Designing a minibinder against a DUF6879 domain-containing protein

The target is a DUF6879 domain-containing protein from Pseudonocardiales, and the sequence used here may be just one domain of it. The site centres on a helix near its C-terminus, together with neighbouring strands and loops.

Target sequence: MGRTLTDGEVNDLFESYRYTARRLEPRDTYNTKPEDESRRQLYAAGQLTDFSYLDPWVDKVSGWRSRGKRIQRVRVVTEPLSLDARYLLGLAKVNVRAGDEIRYLPRRRAEELDLDLPDQDYWIFDATTAAIIHFDDDDWFTAWELVDDPAEIVSKLHHFDAAWHYSVSRDEFAAMHGVVDE

The binder has 71 residues and meets the site with two helices and their adjoining loops.

Starting binder sequence: DPELEERRRRYREGFRAYREAVAELRRRNPDDDGTGPDSPIFRYEQRVAESDERLTYETLRRIFAEILAEQ

Folding the sequences together gives this model.
Amino acid sequence: MGRTLTDGEVNDLFESYRYTARRLEPRDTYNTKPEDESRRQLYAAGQLTDFSYLDPWVDKVSGWRSRGKRIQRVRVVTEPLSLDARYLLGLAKVNVRAGDEIRYLPRRRAEELDLDLPDQDYWIFDATTAAIIHFDDDDWFTAWELVDDPAEIVSKLHHFDAAWHYSVSRDEFAAMHGVVDE
Amino acid sequence: DPELEERRRRYREGFRAYREAVAELRRRNPDDDGTGPDSPIFRYEQRVAESDERLTYETLRRIFAEILAEQ
């Protein structure tokens, strides 16, 4: 593993990018906070009504978008959707309204097209720097890894571009999967 | 499945075209770090991502030629 980034260094990448931040999200489940499980269960029961915990990220995205920056994410998901994937699809309405460009690519379609997508989570900033996000076997976040080797960046860019190209918008994907936004 | 193998071959050819285009743009623009819309590398990448066409070798070569013509 290359150089590990601190949380502060990752924050600096997000605050300093000038044009584009791009994310490949190939996992069906993400565990970052203990509260996520109870929120997933409330969402599945139709009982999640308070989305204000998303406000810190939404405020950052809105700020970046107001300055002309893009933030783009492709979620590669298995169908039928996992509990977490369905929950995140529902939440993504809030992100998209703030200008977070989130698209979905069914894993079966990526495989049919032989896109050879990595199973790594990563962000690419301004087509020059990437941060890999590591998860353990229980889907818990463990570390950030810096990538700045040009050959690795080109490979990551190509994989992101292919995933983005063949993906559909969050709103189209939500409609396909019966997600009601109100 | 012969049809699936054909799709895989076409995708790999496209990936080669993408890699060759970026390498050539770097050779022509040694001070270009890939950042922002003034970078031909940045414009190539964006145009590939937003294209309505399949990412074949021919399509990626045509996009590359368009970027060169803008120089």

None of these binders has been made or tested, so all structures and binding effects are computed predictions. Each round applies one or more substitutions to the running best, which is at first the starting design.

Round 1 makes the substitution E45→L in the binder's second helix, where the glutamate forms a salt bridge with target R22 and lies near the like-charged target D161. All told, the variant is predicted to bind more weakly, and E45 stays. No reliable bound arrangement emerges for it. The position may favor an acidic side chain over a hydrophobic one, though the salt bridge need not be the reason.

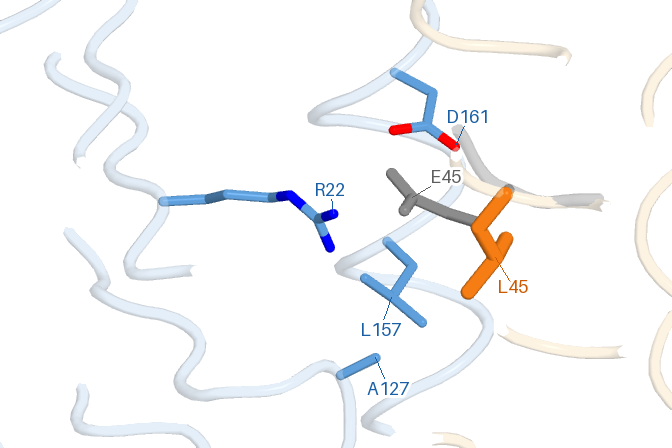
E45→L laid onto the earlier design's pose, with the old side chain gray, the new one orange, and target R22, A127, L157 and D161 blue. Here and below, any dashes link polar atoms that lie close in one sampled model; the description keeps to bonds found in a majority of the models.

Round 2 tries Y18→A in the binder's first helix. The tyrosine rests against target V154 and H158 and hydrogen-bonds to target D161. Predicted binding deteriorates, and the substitution is dropped. The variant cannot be placed with confidence, plausibly because alanine is too short to reach those partners.

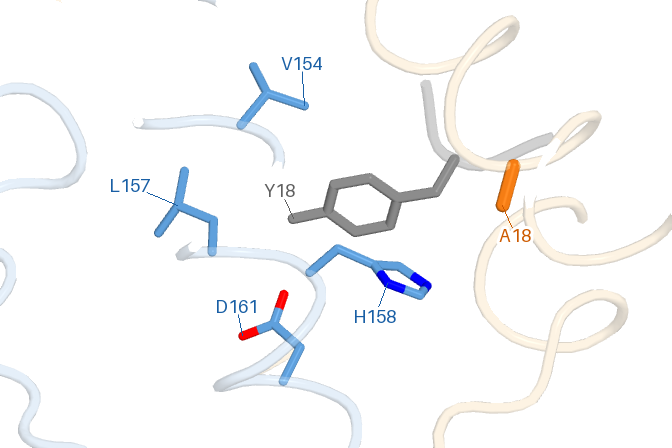
Y18→A laid onto the earlier design's pose, with target V154, L157, H158 and D161.

Round 3 combines L4→F and R7→K in the first helix with E53→D in a loop. Binder L4 lies against target E112, binder R7 grazes the same residue, and binder E53 has a backbone hydrogen bond with target H165. Under these substitutions, computed affinity goes down, and none is kept. The bound arrangement is uncertain, and the loss cannot be assigned to any one change.

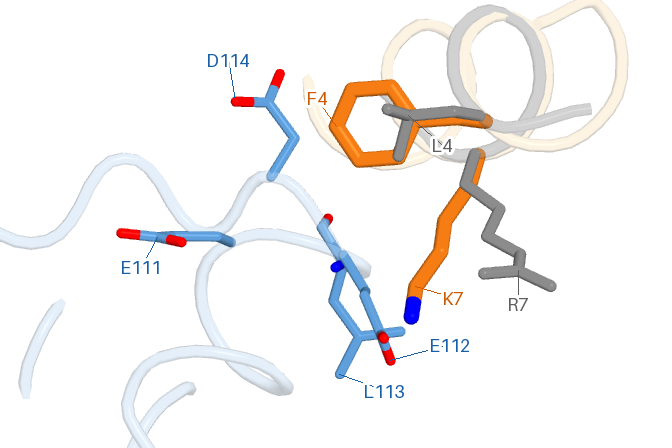
L4→F and R7→K laid onto the earlier design's pose, with target E111, E112, L113 and D114.

Round 4 tries Y18→K, replacing the tyrosine that contacts target V154, H158 and D161. The variant is predicted to underperform the running best and is set aside. It has no dependable placement on the target. A positive charge near target D161 is apparently insufficient, perhaps because lysine lacks the ring's flat packing surface.

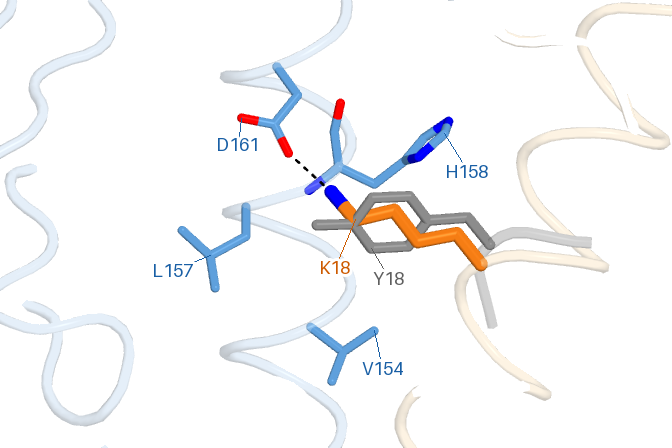
Y18→K with target V154, L157, H158 and D161.

Round 5 tries Y18→R, replacing the same tyrosine beside target V154, H158 and D161. The variant shows improved predicted binding and becomes the running best. Binder R18 lies across target V154, L157 and H158, hydrogen-bonds to H158 and forms a salt bridge with D161. Its guanidinium group probably suits the spot by being both flat, like tyrosine's ring, and positively charged. The gain comes despite the loss of two salt bridges, binder R12 to target D114 and binder E45 to target R22.

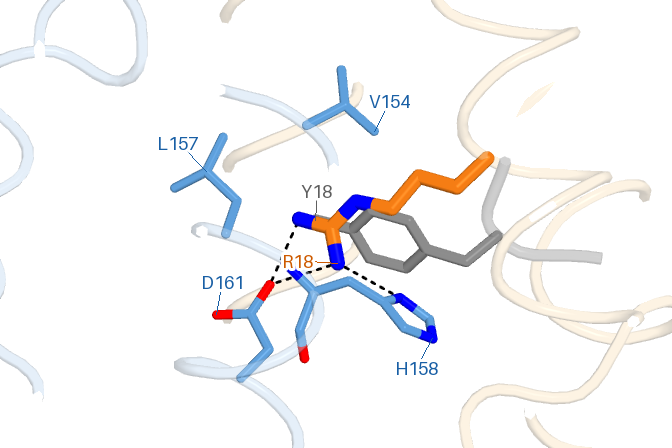
Y18→R with target V154, L157, H158 and D161.

Round 6 brings together L4→Q, R19→W and E45→F. In the running best, binder L4 touches target D114, binder R19 brushes target V154, and binder E45 rests on target L157. Overall, the variant is expected to bind far more weakly, and it is discarded. Its position on the target is unresolved. Another hydrophobic residue at position 45 is a reasonable suspect after round 1, but the three effects are not separated.

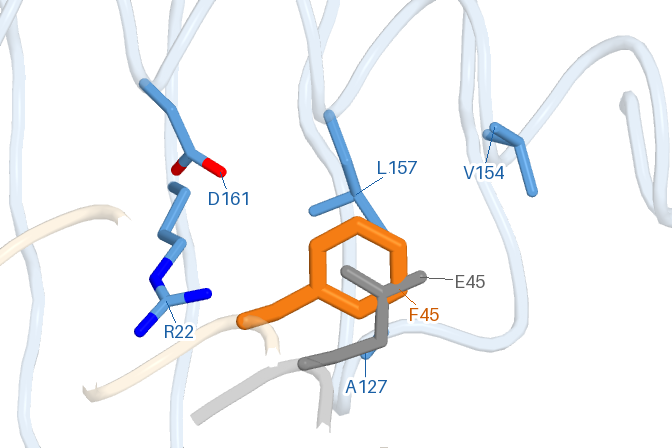
E45→F with target R22, A127, V154, L157 and D161.

Round 7 makes D33→H in the loop between the binder's first two helices, where the aspartate only just reaches target T128. Modelled binding improves, and H33 is carried forward. The histidine's contact with T128 is equally marginal, and binder R8 loses its salt bridge with target D114. The contacts do not explain this gain.

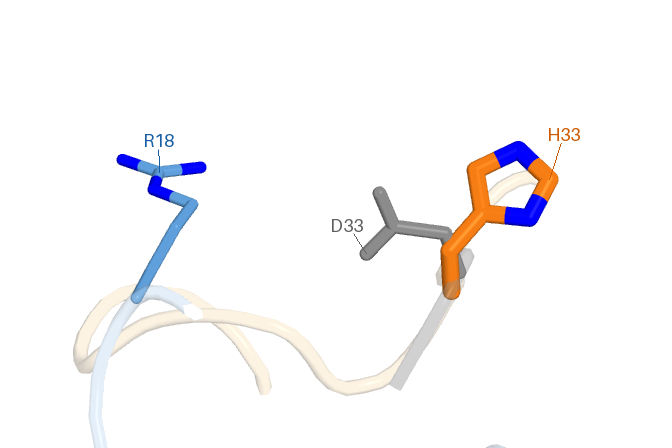
D33→H with target R18.

Round 8 tries F15→L in the first helix, where the phenylalanine sits against target S155 and H158. Under this substitution, predicted affinity goes up sharply, giving a new running best. Leucine keeps both partners, while binder Y11, a helical turn away, gains contact with target D116 and H159 and a hydrogen bond to H159. A smaller residue at position 15 may let this stretch of helix settle more closely against the target.

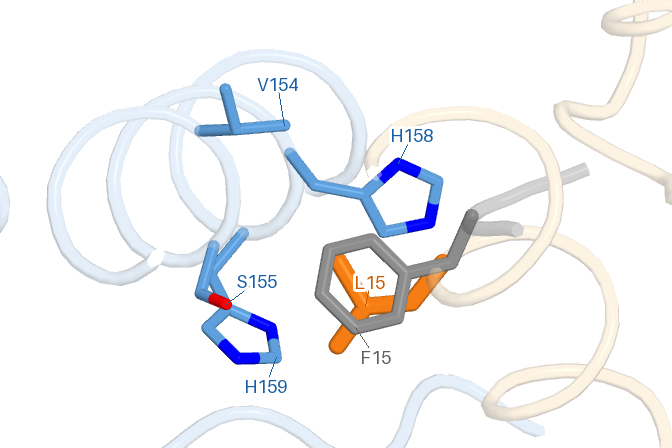
F15→L with target V154, S155, H158 and H159.

Round 9 makes E45→R, reversing the charge of the binder residue that rests on target L157. In the prediction it falls far behind the running best, so the glutamate remains. No trustworthy complex is obtained. Arginine may be too long for the space, or its charge may sit badly near binder R18, which also touches target L157.

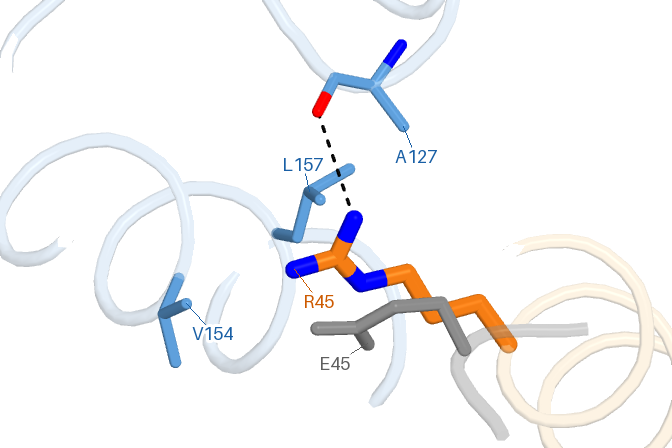
E45→R with target A127, V154 and L157.

Round 10 tries R7→K alone, at a first-helix position in light contact with target D114. The variant shows reduced computed binding, and R7 is retained. The lysine skims target L113 instead, and binder R19 loses both its packing against target A151 and its hydrogen bond to that residue's backbone. This suggests that even a conservative substitution can shift how the helix lies several turns away.

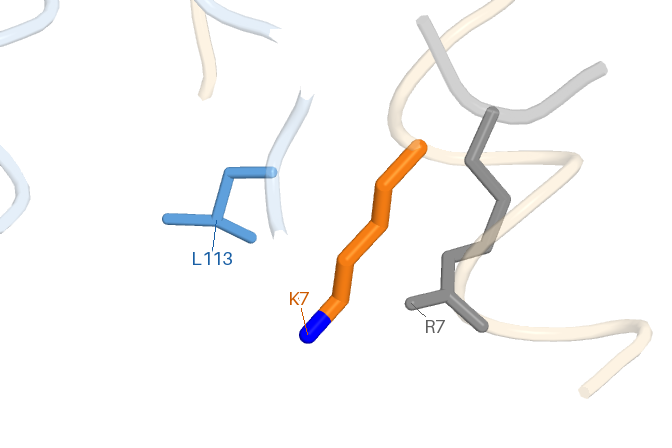
R7→K with target L113, the old binder laid onto the new pose.

Round 11 combines L15→N, T35→N and A49→H. Binder L15 contacts target S155 and H158, binder T35 in the loop leans on target Y19, and binder A49 in the second helix has a backbone hydrogen bond with target H165. All told, the variant is predicted to bind more strongly, and all three substitutions enter the running best.

Binder H49 keeps the backbone bond, fits against target R22, D161 and W164, and hydrogen-bonds to target Q72 and D161. Binder N15 retains leucine's partners and adds a hydrogen bond to target S155 and a backbone one with target H158, while binder N35 only grazes the target. Elsewhere, a backbone bond with target H165 passes from binder S51 to E53, and binder R19 loses its bond to target A151. Histidine's polar ring seems well matched to its partly charged, partly aromatic surroundings, but this round alone cannot divide the credit.

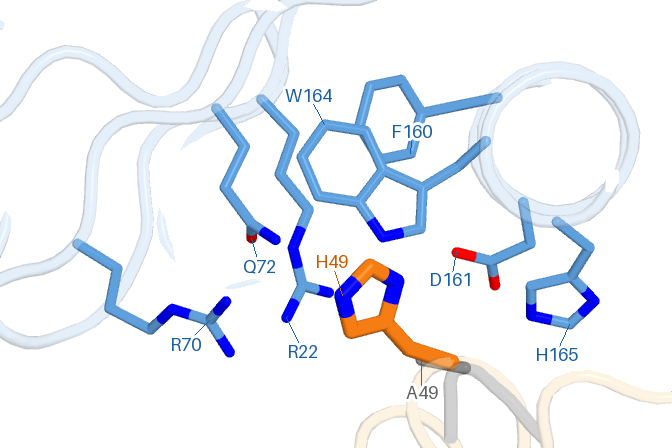
A49→H with target R22, R70, Q72, F160, D161, W164 and H165.

Round 12 applies E45→R to this design, in which the glutamate touches target A127 and L157 and lies close to target D161. Predicted binding deteriorates greatly, and E45 stays. The variant has no convincing bound arrangement. Although a nearby aspartate might seem to invite a positive charge, binder R18 and H49 already engage it, and another arginine may crowd them.

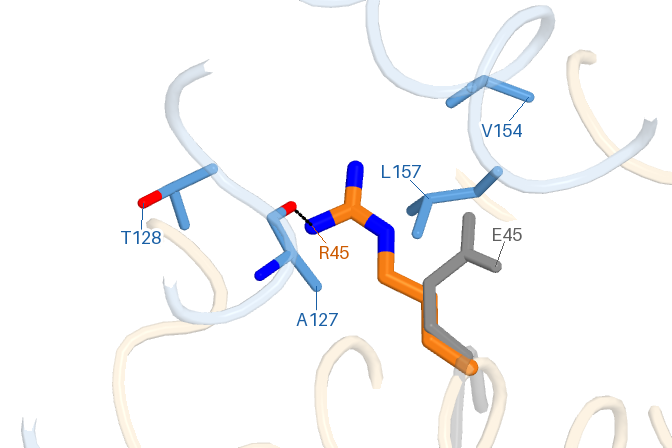
E45→R with target A127, T128, V154 and L157.

Round 13 makes H49→A, removing the ring that contacts target R22, Q72, D161 and W164 while leaving binder N15 and N35 in place. Under this reversal, computed affinity drops steeply, so H49 is kept. The variant can no longer be placed reliably. This isolates the histidine as important to the running best, probably through packing and hydrogen bonds that a methyl group cannot supply.

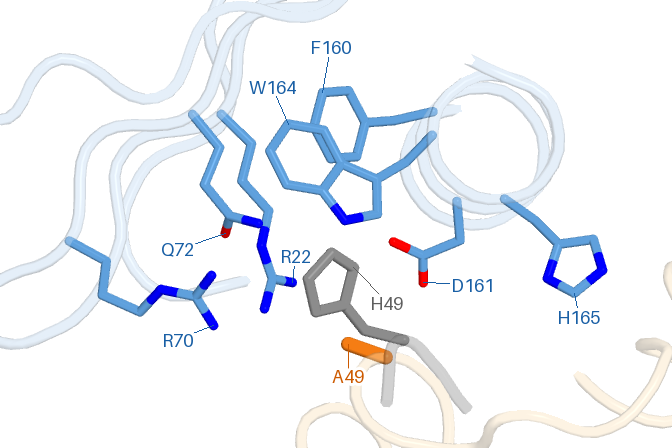
H49→A with target R22, R70, Q72, F160, D161, W164 and H165.

Round 14 tries F42→Y in the second helix, where the phenylalanine lies against target Y19. The variant roughly matches the running best in predicted binding, and F42 remains. Tyrosine makes the same contact, suggesting that the ring does the work and the hydroxyl adds little.

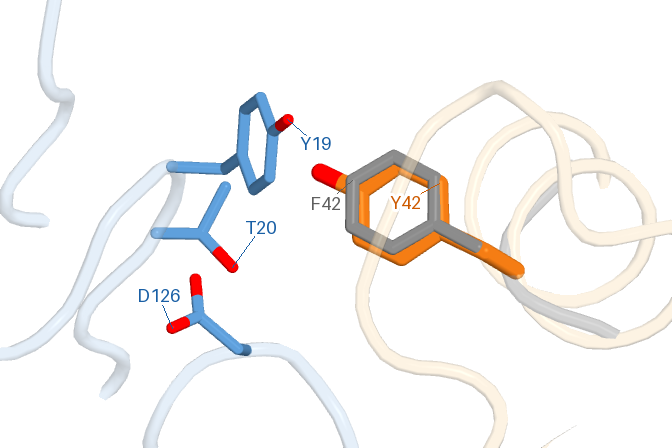
F42→Y with target Y19, T20 and D126.

Round 15 combines N35→T, E45→R and R54→D. Binder N35 lightly touches target R18, Y19 and T128, binder E45 rests on target A127 and L157, and binder R54 brushes target L113 and Y166. The variant shows greatly reduced predicted binding and is not kept. Its contacts cannot be read with confidence. E45→R could account for the loss, as in round 12, leaving the effects of the two loop substitutions unknown.

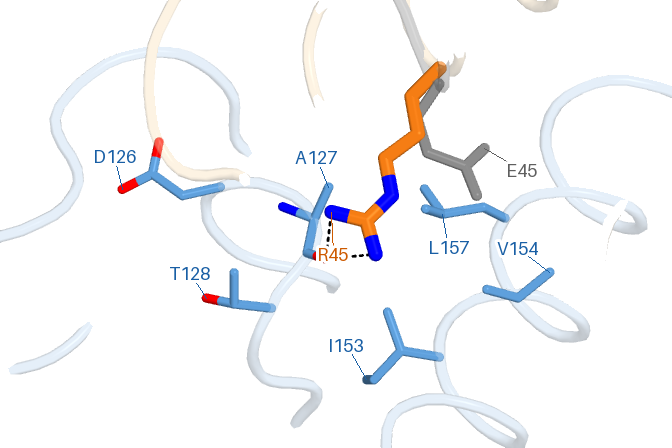
E45→R with target D126, A127, T128, I153, V154 and L157.

The best design overall comes from round 11. It carries F15→N, Y18→R, D33→H, T35→N and A49→H, and its confidently modelled interface is predicted to bind far better than the starting one.

Final binder sequence: DPELEERRRRYREGNRARREAVAELRRRNPDDHGNGPDSPIFRYEQRVHESDERLTYETLRRIFAEILAEQ

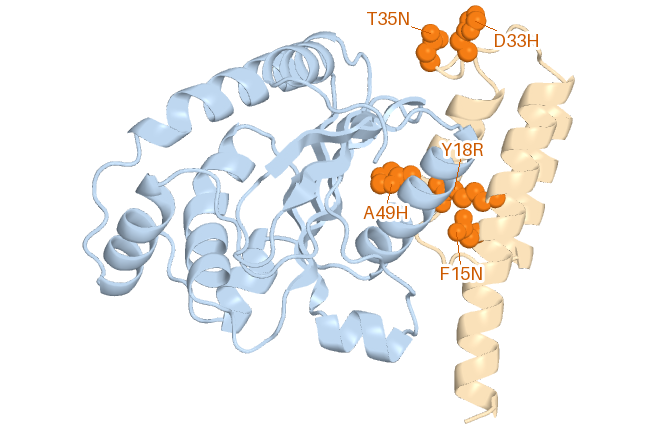
The whole final complex, with the target pale blue, the binder pale orange, and side chains that differ from the start as orange spheres.

The predictions favor a binder that follows the target helix from P150 to H165 with side chains that both pack and hydrogen-bond. Arginine at binder position 18 and histidine at 49 are central, sharing target D161 while covering its neighbours. At position 15, leucine is strongly preferred to phenylalanine, apparently helping binder Y11 reach target H159. Asparagine serves there in the best design, though its own benefit is not isolated. Binder position 7 favors arginine, which finally forms a salt bridge with target D114, and position 42 accepts phenylalanine or tyrosine against target Y19. Histidine is favored at 33 for unclear reasons. Binder Y11 and L55 make broad contacts but are never varied.

The predictions argue against alanine or lysine at binder position 18, lysine at 7 and alanine at 49. They also favor keeping glutamate at 45 despite the like charge nearby, since every variant with leucine, phenylalanine or arginine there fares worse.